Substitutions in an antibody Fv against transposase InsN

The target is transposase InsN for insertion sequence element IS911B, from Gammaproteobacteria: MIDFIAALGAKMKKKIRKSFSPEFRLETAQLVVDQNYTQEEAAKAMGVGKSTISKWVRQLHEERAGKAPKAMPMTPEQLEIRELKKRIERIELEKEILKKATALLMSDSLNSSR

The starting Fv, numbered sequentially along each chain: VH: QVQLQESGPGLVKPSETLSLTCTVSGFSIKLGFWHWVRQAPGKGLEWLGVIFSSRTLNYNTPFTSRLTISVDTSKNQFSLKLSSVTAADTAVYYCARGRALILDHWGQGTLVTVSS VL: EIVLTQSPDFQSVTPKEKVTITCRASQSDDDDLHWYQQKPDQSPKLLIKHVSELQSGIPSRFSGSGSGTDFTLTINSLEAEDAATYYCQQSYNYILTFGQGTKLEIK

The two are predicted to dock like this:
């Protein structure tokens, strides 16, 4: 009975392991990429499997080489820059649309008396 | 050069909270593994815990209920709080930087005495 | 939890002699064992990492060896400045453990 309860607890601990936040993934990959940790050192230090570390390291290398990340470890600053660039593009597009719509409304207003 | 300096009260009354701060220079607190280790007079080294970024990775088992390690990124500092102290907590307290779990930089240490 | 037992607890040694300090782990943990030196009234200092890798700035008279559960720190031709307490350290399940220490005295 006690052995069964212990075995069940071990299974539940593995099942309850948290999913890793983007920040955690990035910080972990940066140990290897930026601080010259081996993947084994980083795995031991962060309690993460070696294959998972290898995946995150590859993703960080690809991101820095300009590839589109899929499940990515990106710095908070890089995420902010990316979002700000998207917002700027959207705002510029909205500005051009409003310029054209204003011109059309003024044109329609002048003609609407007929 | 990474440098670490412990600071805090040298005398703490029994049952109160021992509070220490380690000031880090030459390295960003966000990027390192930060440890506390203590050494009772005439005794060996006793590891207390480690924090990475803002995430506590582990405490030594006897201390899990009394110990808190925290980070203040704006001051580049990390801190130790040990509650409900007794005379057994009298020790020199060291902060240290780890390359993960290998302690490659140490502070000079600060003696904390628990006495009425 | 891994218990690290050092031997001897104390050793009085003559300068220029070879000194050997042992560290025995209660169970094997991937040979991830490190050595620290603590001179009187000073903070510990990392000497050797990963069993045998000498830390930068440490004299070549220090060396480490071992595997499994048995590890050794060797000082070839002891110097007076080597009078200190030496600790082995290992981590298991994210908990760091130090040996009890070996104090070396000169003469």
């Amino acid at each position: 009975m006690i052995d069964f309860i212990a075995a069940l607890g071990a299974k539940m601990k593995k099942k309850i392991r948290k999913s890793f936040s983007p920040e955690f993934r990035l910080e972990t990959a940066q140990l290897v990429v930026d601080q010259n940790y081996t993947q084994e050192e980083a795995a031991k230090a962060m309690g993460v499997g070696k294959s998972t570390i290898s995946k995150w390291v590859r993703q960080l290398h690809e991101e820095r080489a300009g590839k589109a990340p899929k499940a990515m470890p990106m710095t908070p600053e890089q995420l902010e820059i990316r979002e700000l660039k998207k917002r700027i593009e959207r705002i510029e597009l909205e500005k051009e649309i409003l310029k054209k719509a204003t011109a059309l409304l003024m044109s329609d207003s002048l003609n609407s008396s007929r | 050069q990474v440098q670490l300096q412990e600071s805090g009260p040298g005398l703490v009354k029994p049952s109160e909270t021992l509070s220490l701060t380690c000031t880090v220079s030459g390295f960003s607190i966000k990027l390192g593994f930060w440890h506390w280790v203590r050494q009772a007079p005439g005794k060996g080294l006793e590891w207390l815990g480690v924090i990475f970024s803002s995430r506590t990775l582990n405490y030594n088992t006897p201390f899990t209920s009394r110990l808190t390690i925290s980070v203040d990124t704006s001051k580049n500092q990390f801190s130790l709080k040990l509650s409900s102290v007794t005379a057994a907590d009298t020790a020199v307290y060291y902060c240290a930087r780890g390359r993960a779990l290998i302690l490659d930089h140490w502070g000079q240490g600060t003696l904390v005495t628990v006495s009425s | 939890e891994i218990v690290l037992t050092q031997s001897p607890d104390f050793q009085s040694v003559t300068p220029k002699e070879k000194v050997t300090i042992t560290c025995r782990a209660s169970q094997s943990d991937d040979d991830d064992l490190h050595w620290y030196q603590q001179k009187p009234d000073q903070s510990p200092k990392l000497l050797i990492k990963h069993v045998s890798e000498l830390q930068s700035g440490i004299p070549s008279r220090f060396s480490g060896s071992g595997s499994g559960t048995d590890f050794t720190l060797t000082i070839n031709s002891l110097e007076a400045e080597d009078a200190a307490t030496y600790y082995c350290q290992q981590s298991y399940n994210y908990i760091l453990t130090f040996g009890q220490g070996t104090k070396l005295e000169i003469k």

All structures and effects on binding here are computed rather than measured, and reflect how a structure prediction model judges the interface.

If the heavy-chain R99Y mutant were made, would it lose grip on the target? Yes, its grip is predicted to loosen. In the starting design, which is the first reference, Arg99 of CDR-H3 forms a salt bridge with target Glu41, lies against target Tyr37 and hydrogen-bonds to the backbone of target Gln35 and Asn36. The mutant cannot be placed reliably on the target, but tyrosine lacks the positive charge and probably cannot reproduce this network. The reference is unchanged.

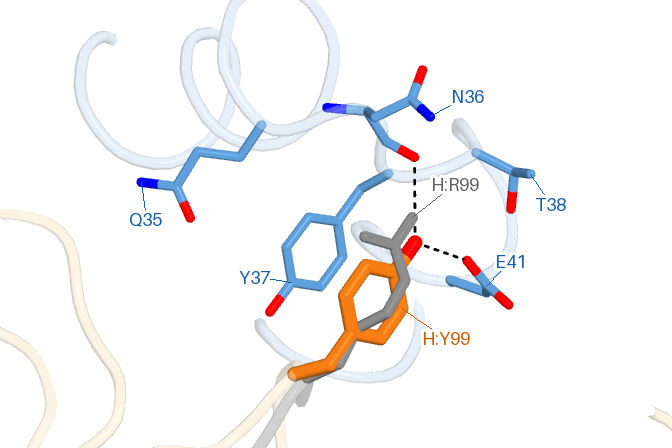
Heavy-chain R99Y, with the old side chain in gray, the new one in orange, and target Gln35, Asn36, Tyr37, Thr38 and Glu41 in blue. The close-ups each come from a single predicted structure, whose polar contacts are dashed; the text goes by what most predictions agree on, which may be fewer bonds.

Which better describes heavy-chain N58G, a stronger binder than the reference or a weaker one? A stronger binder, by prediction. Neither asparagine nor glycine at this CDR-H2 position keeps a steady contact with the target, so local contacts do not explain the gain. Elsewhere, light-chain Tyr94 acquires a hydrogen bond to the backbone of target Ala45, which suggests an indirect effect. This mutant becomes the reference.

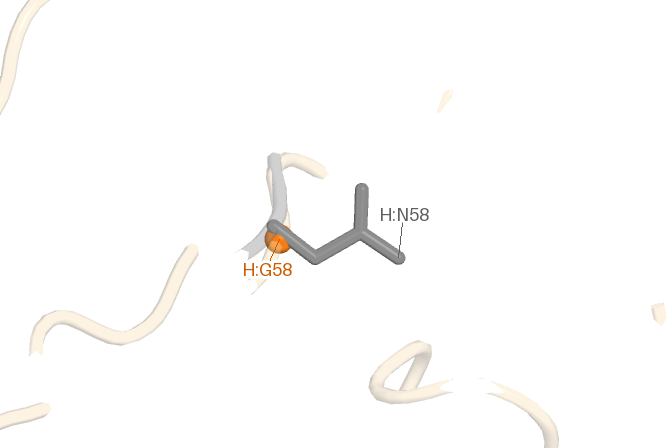
Heavy-chain N58G, with the earlier binder laid onto the mutant's pose and no target residue near enough to draw.

If we introduce heavy-chain R99N, should we expect the binder to improve? No, expect a steep decline. Asparagine can form hydrogen bonds, but it is neutral and much shorter than arginine, so it probably cannot span the gap between target Glu41 and the backbone of target Gln35 and Asn36. No dependable bound structure emerges, and Arg99 stays.

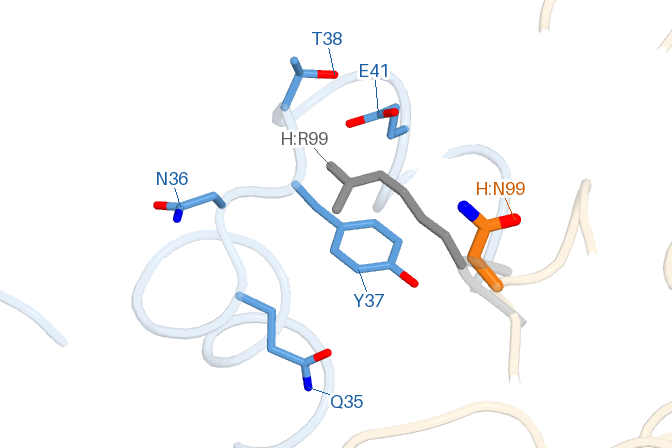
Heavy-chain R99N laid onto the reference pose, beside target Gln35, Asn36, Tyr37, Thr38 and Glu41.

Is heavy-chain S53T a weaker or stronger partner for the target? Apparently neither, as predicted binding is about the same. Ser53 in CDR-H2 hydrogen-bonds to target Glu27, whereas threonine simply rests against it. The pose also shifts, and light-chain Asp31 gains a salt bridge with target Lys44, so losses and gains may cancel. The reference keeps serine.

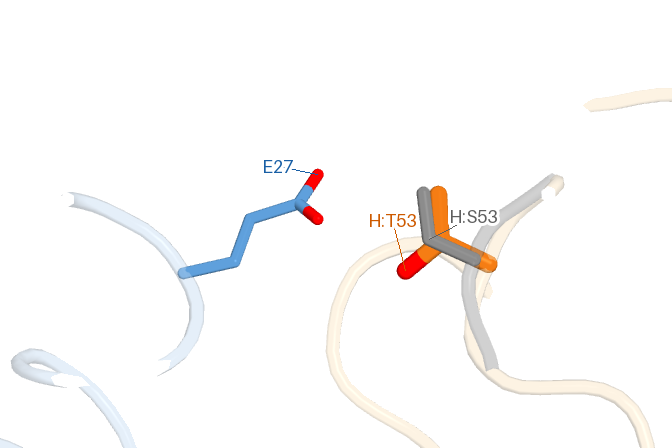
Heavy-chain S53T beside target Glu27, with the earlier binder laid onto the mutant's pose.

Would heavy-chain G32Q loosen the Fv's hold on the target? No, the modelled hold tightens. Gly32 in CDR-H1 has no lasting target contact, while glutamine reaches target Gln35 and hydrogen-bonds to it. Heavy-chain Leu31 gives up its backbone hydrogen bond to that residue and settles against target Glu27. Heavy-chain Phe33 now also meets target Tyr37, and light-chain Tyr94 hydrogen-bonds to the backbone of target Met46. The new amide and these adjustments plausibly both contribute. G32Q joins N58G in the reference.

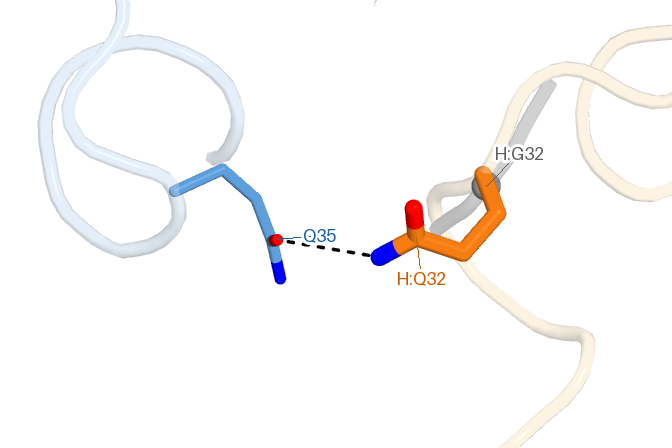
Heavy-chain G32Q beside target Gln35.

Is heavy-chain A100L better described as stronger or weaker than the reference? Far weaker, according to the prediction. Ala100 in CDR-H3 hydrogen-bonds through its backbone to target Tyr37. That close approach may leave too little room for leucine, although the mutant's placement is too uncertain to show a clash. Alanine is retained.

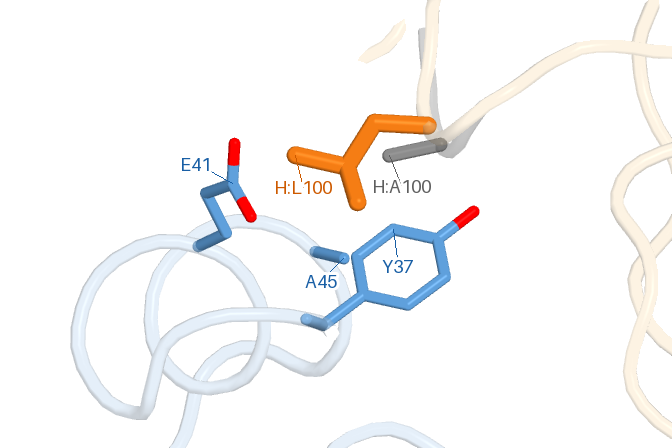
Heavy-chain A100L with target Tyr37, Glu41 and Ala45.

Should we expect an improvement from heavy-chain F33E? No, a large drop is expected. Phe33 in CDR-H1 sits against target Leu31, Tyr37, Ala45 and Met46, a mostly hydrophobic patch. The mutant has no trustworthy pose, but glutamate would remove the ring's packing and bring a charge to a surface poorly suited to it. The substitution is dropped.

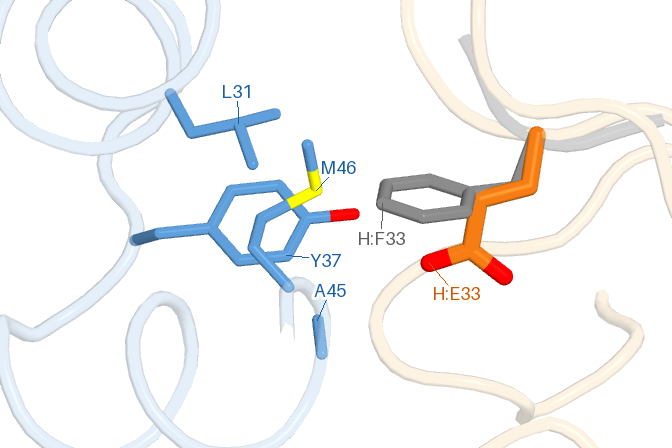
Heavy-chain F33E laid onto the reference pose, with target Leu31, Tyr37, Ala45 and Met46.

Does heavy-chain S53E make a weaker or stronger partner? Weaker, it appears from the model. In the current reference, Ser53 only grazes target Glu27. Glutamate presses against it, bringing like charges together, and the repulsion may unsettle the wider interface. Heavy-chain Phe33 loses contact with target Tyr37 and Ala45, and heavy-chain Arg99 loses its hydrogen bond to the backbone of target Gln35, although heavy-chain Leu31 gains packing against that glutamine. Serine stays.

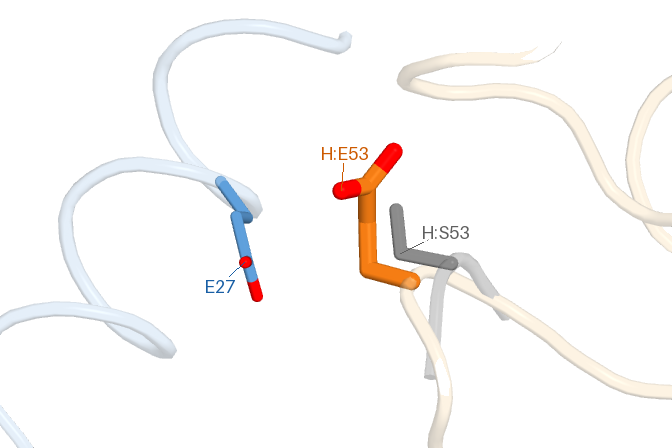
Heavy-chain S53E beside target Glu27.

If heavy-chain R99N were made with G32Q now in place, would the Fv lose grip? Yes, its predicted grip loosens greatly. Arg99 still links target Gln35, Asn36, Tyr37 and Glu41 in the reference, and the asparagine mutant again lacks a convincing bound arrangement. The hydrogen bond from heavy-chain Gln32 apparently cannot make up for losing arginine. The reference stands.

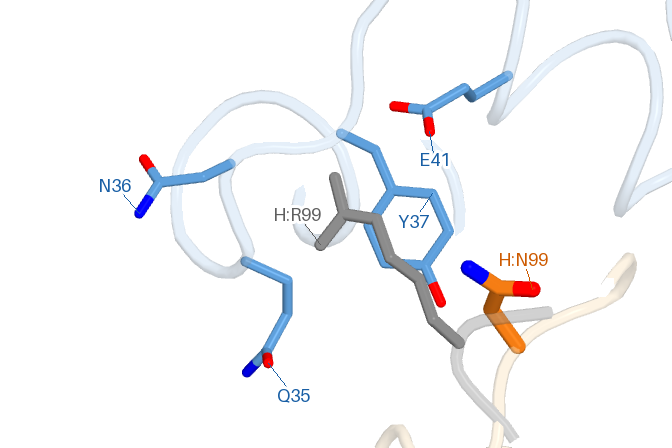
Heavy-chain R99N laid onto the pose of the reference carrying G32Q, with target Gln35, Asn36, Tyr37 and Glu41.

Which fits heavy-chain F52K, stronger binding than the reference or weaker? Much weaker, as computed. Phe52 in CDR-H2 lies against target Glu27, Leu31 and Met46. Lysine could in principle pair with the glutamate, but a flexible, charged chain is probably a poor replacement for a ring covering leucine and methionine. The model cannot position this mutant with confidence, and phenylalanine is kept.

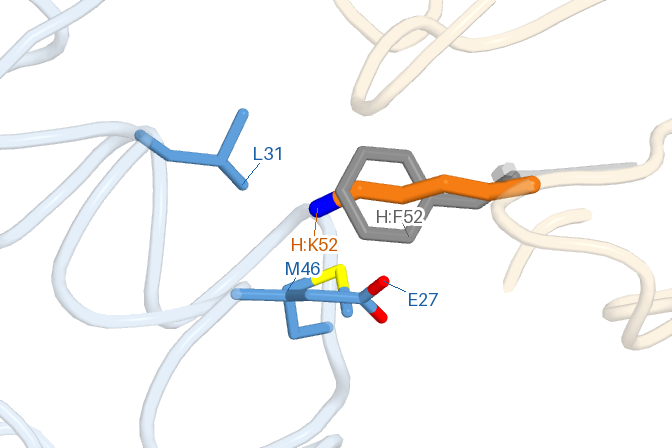
Heavy-chain F52K laid onto the reference pose, with target Glu27, Leu31 and Met46.

If we introduce heavy-chain A100E, is the binder likely to improve? No, expect a sharp decline. Glutamate keeps alanine's backbone hydrogen bond to target Tyr37 and adds packing against target Tyr37 and Glu41, while heavy-chain Leu31 gains contact with target Gln35. However, the new carboxylate lies close to that of target Glu41, and repulsion probably outweighs the extra contact. Given the leucine result, size may matter too. Ala100 remains.

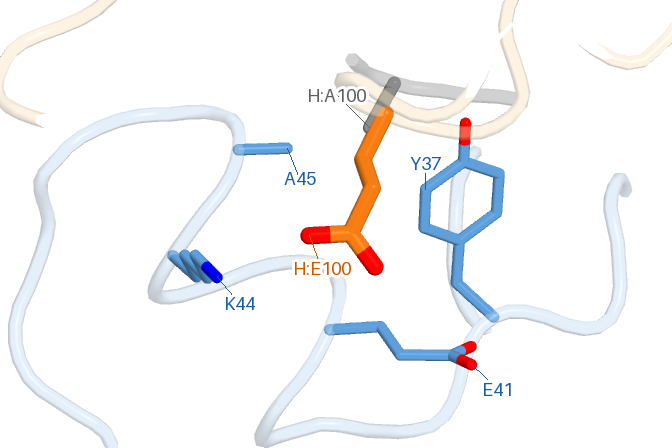
Heavy-chain A100E with target Tyr37, Glu41, Lys44 and Ala45.

Is the heavy-chain F52Y mutant a weaker or stronger partner? Far weaker, the prediction suggests. Tyrosine preserves the ring's contacts with target Glu27, Leu31 and Met46 and adds a hydrogen bond to the backbone of that glutamate. Heavy-chain Leu57 gains contact with target Met46, while heavy-chain Arg99 loses its bond to the backbone of target Gln35. These changes do not readily explain so large a loss, though the site may tolerate polar groups poorly, as the lysine mutant also suggests. Phe52 stays.

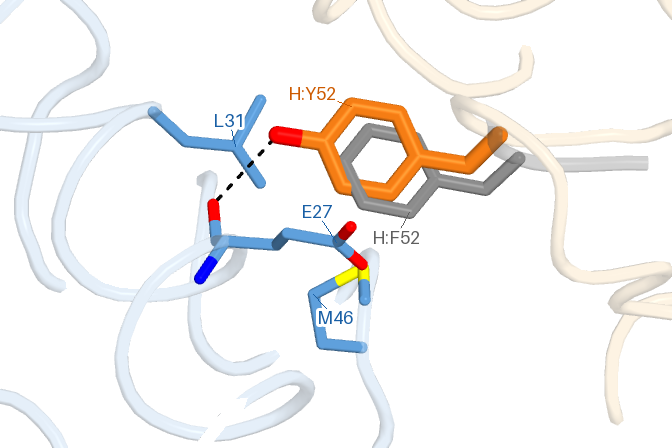
Heavy-chain F52Y with target Glu27, Leu31 and Met46.

Would the Fv lose grip with heavy-chain R99I? Yes, a severe loss is predicted. Isoleucine might offer a hydrophobic surface to target Tyr37, but its side chain can supply neither arginine's salt bridge to target Glu41 nor its hydrogen bonds to the target backbone. No reliable pose is found, and the reference is unchanged.

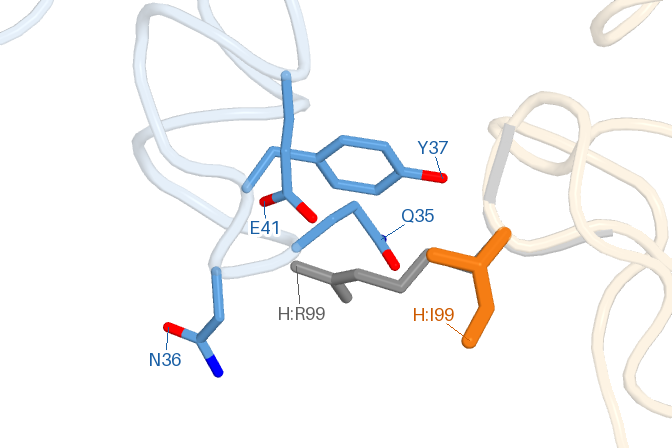
Heavy-chain R99I laid onto the reference pose, with target Gln35, Asn36, Tyr37 and Glu41.

Is heavy-chain R99L a stronger binder than the reference, or a weaker one? A far weaker one, in the model. Its position on the target is also uncertain. Leucine branches differently from isoleucine yet fares similarly, which points to the loss of arginine's charge, reach and hydrogen bonds as the likely cause. Arginine is retained.

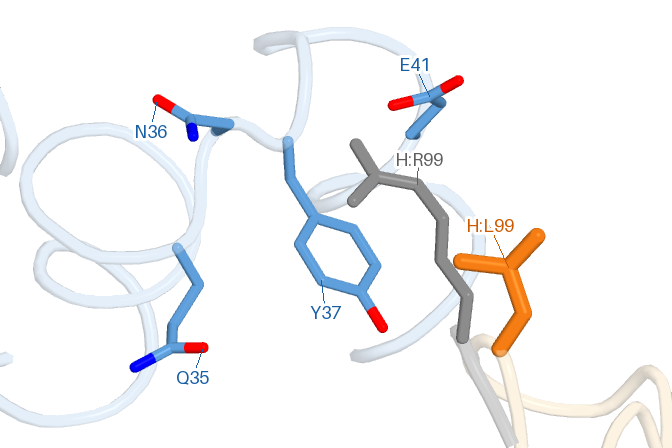
Heavy-chain R99L with target Gln35, Asn36, Tyr37 and Glu41.

If we introduce light-chain Y94Q, should we expect better binding? Yes, improvement is expected. Tyr94 in CDR-L3 leans on target Ala45 and Met46 and hydrogen-bonds to the backbone of target Met46 and Gly47. Glutamine trades these contacts for a hydrogen bond to the backbone of target Ala45, and heavy-chain Leu31 regains its backbone bond to target Gln35. A slimmer, flexible amide may suit this helix end better, though the contacts alone do not settle the reason. Y94Q is carried forward.

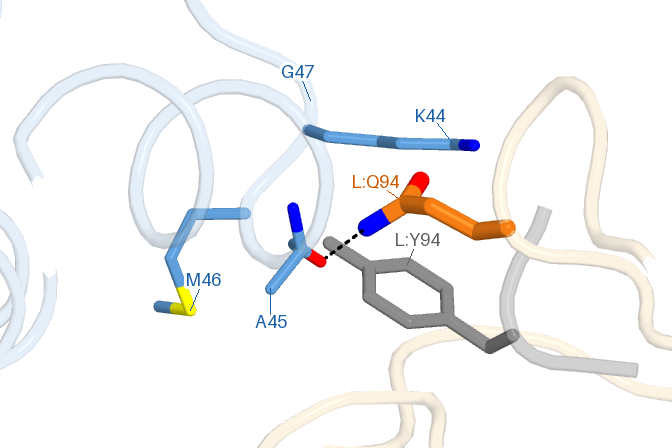
Light-chain Y94Q with target Lys44, Ala45, Met46 and Gly47.

The best design overall combines heavy-chain G32Q/N58G with light-chain Y94Q. It is predicted to bind far better than the start, with moderate confidence in the modelled interface.

Its sequence: VH: QVQLQESGPGLVKPSETLSLTCTVSGFSIKLQFWHWVRQAPGKGLEWLGVIFSSRTLGYNTPFTSRLTISVDTSKNQFSLKLSSVTAADTAVYYCARGRALILDHWGQGTLVTVSS VL: EIVLTQSPDFQSVTPKEKVTITCRASQSDDDDLHWYQQKPDQSPKLLIKHVSELQSGIPSRFSGSGSGTDFTLTINSLEAEDAATYYCQQSYNQILTFGQGTKLEIK

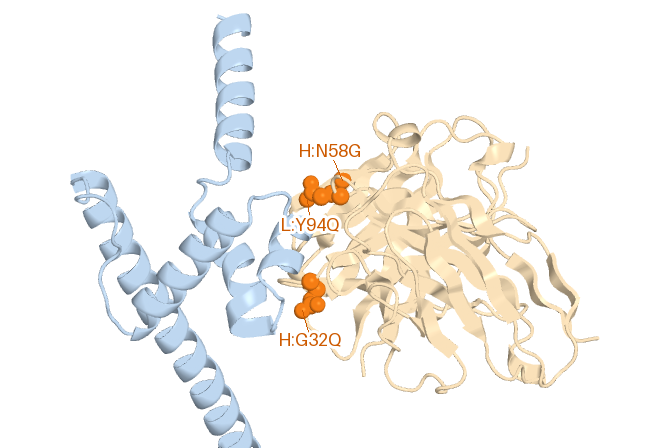
The whole final complex, with the target in pale blue, the Fv in pale orange and the side chains that differ from the start as orange spheres.

Against this target, the predictions favor a hydrophobic center ringed by polar contacts. Heavy-chain Phe33 and Phe52 cover the patch around target Leu31 and Met46. Heavy-chain Arg99 supplies a long, positive side chain for target Glu41 and the nearby backbone, with a small alanine beside it at position 100. Glutamine is favored at heavy-chain position 32, facing target Gln35, and at light-chain position 94, facing the backbone of target Ala45. In the heavy chain, glycine at 58 seems to help indirectly, and serine or threonine serves at 53. The final model also pairs heavy-chain Arg55 with target Glu27, and light-chain Asp29, Asp32 and Ser91 with target Lys44, though no mutant tests these positions.

The predictions disfavor acidic side chains next to target Glu27 or Glu41 and charges on the hydrophobic patch. In the heavy chain, they also argue against bulk at position 100, giving up Arg99, or adding even a hydroxyl to Phe52.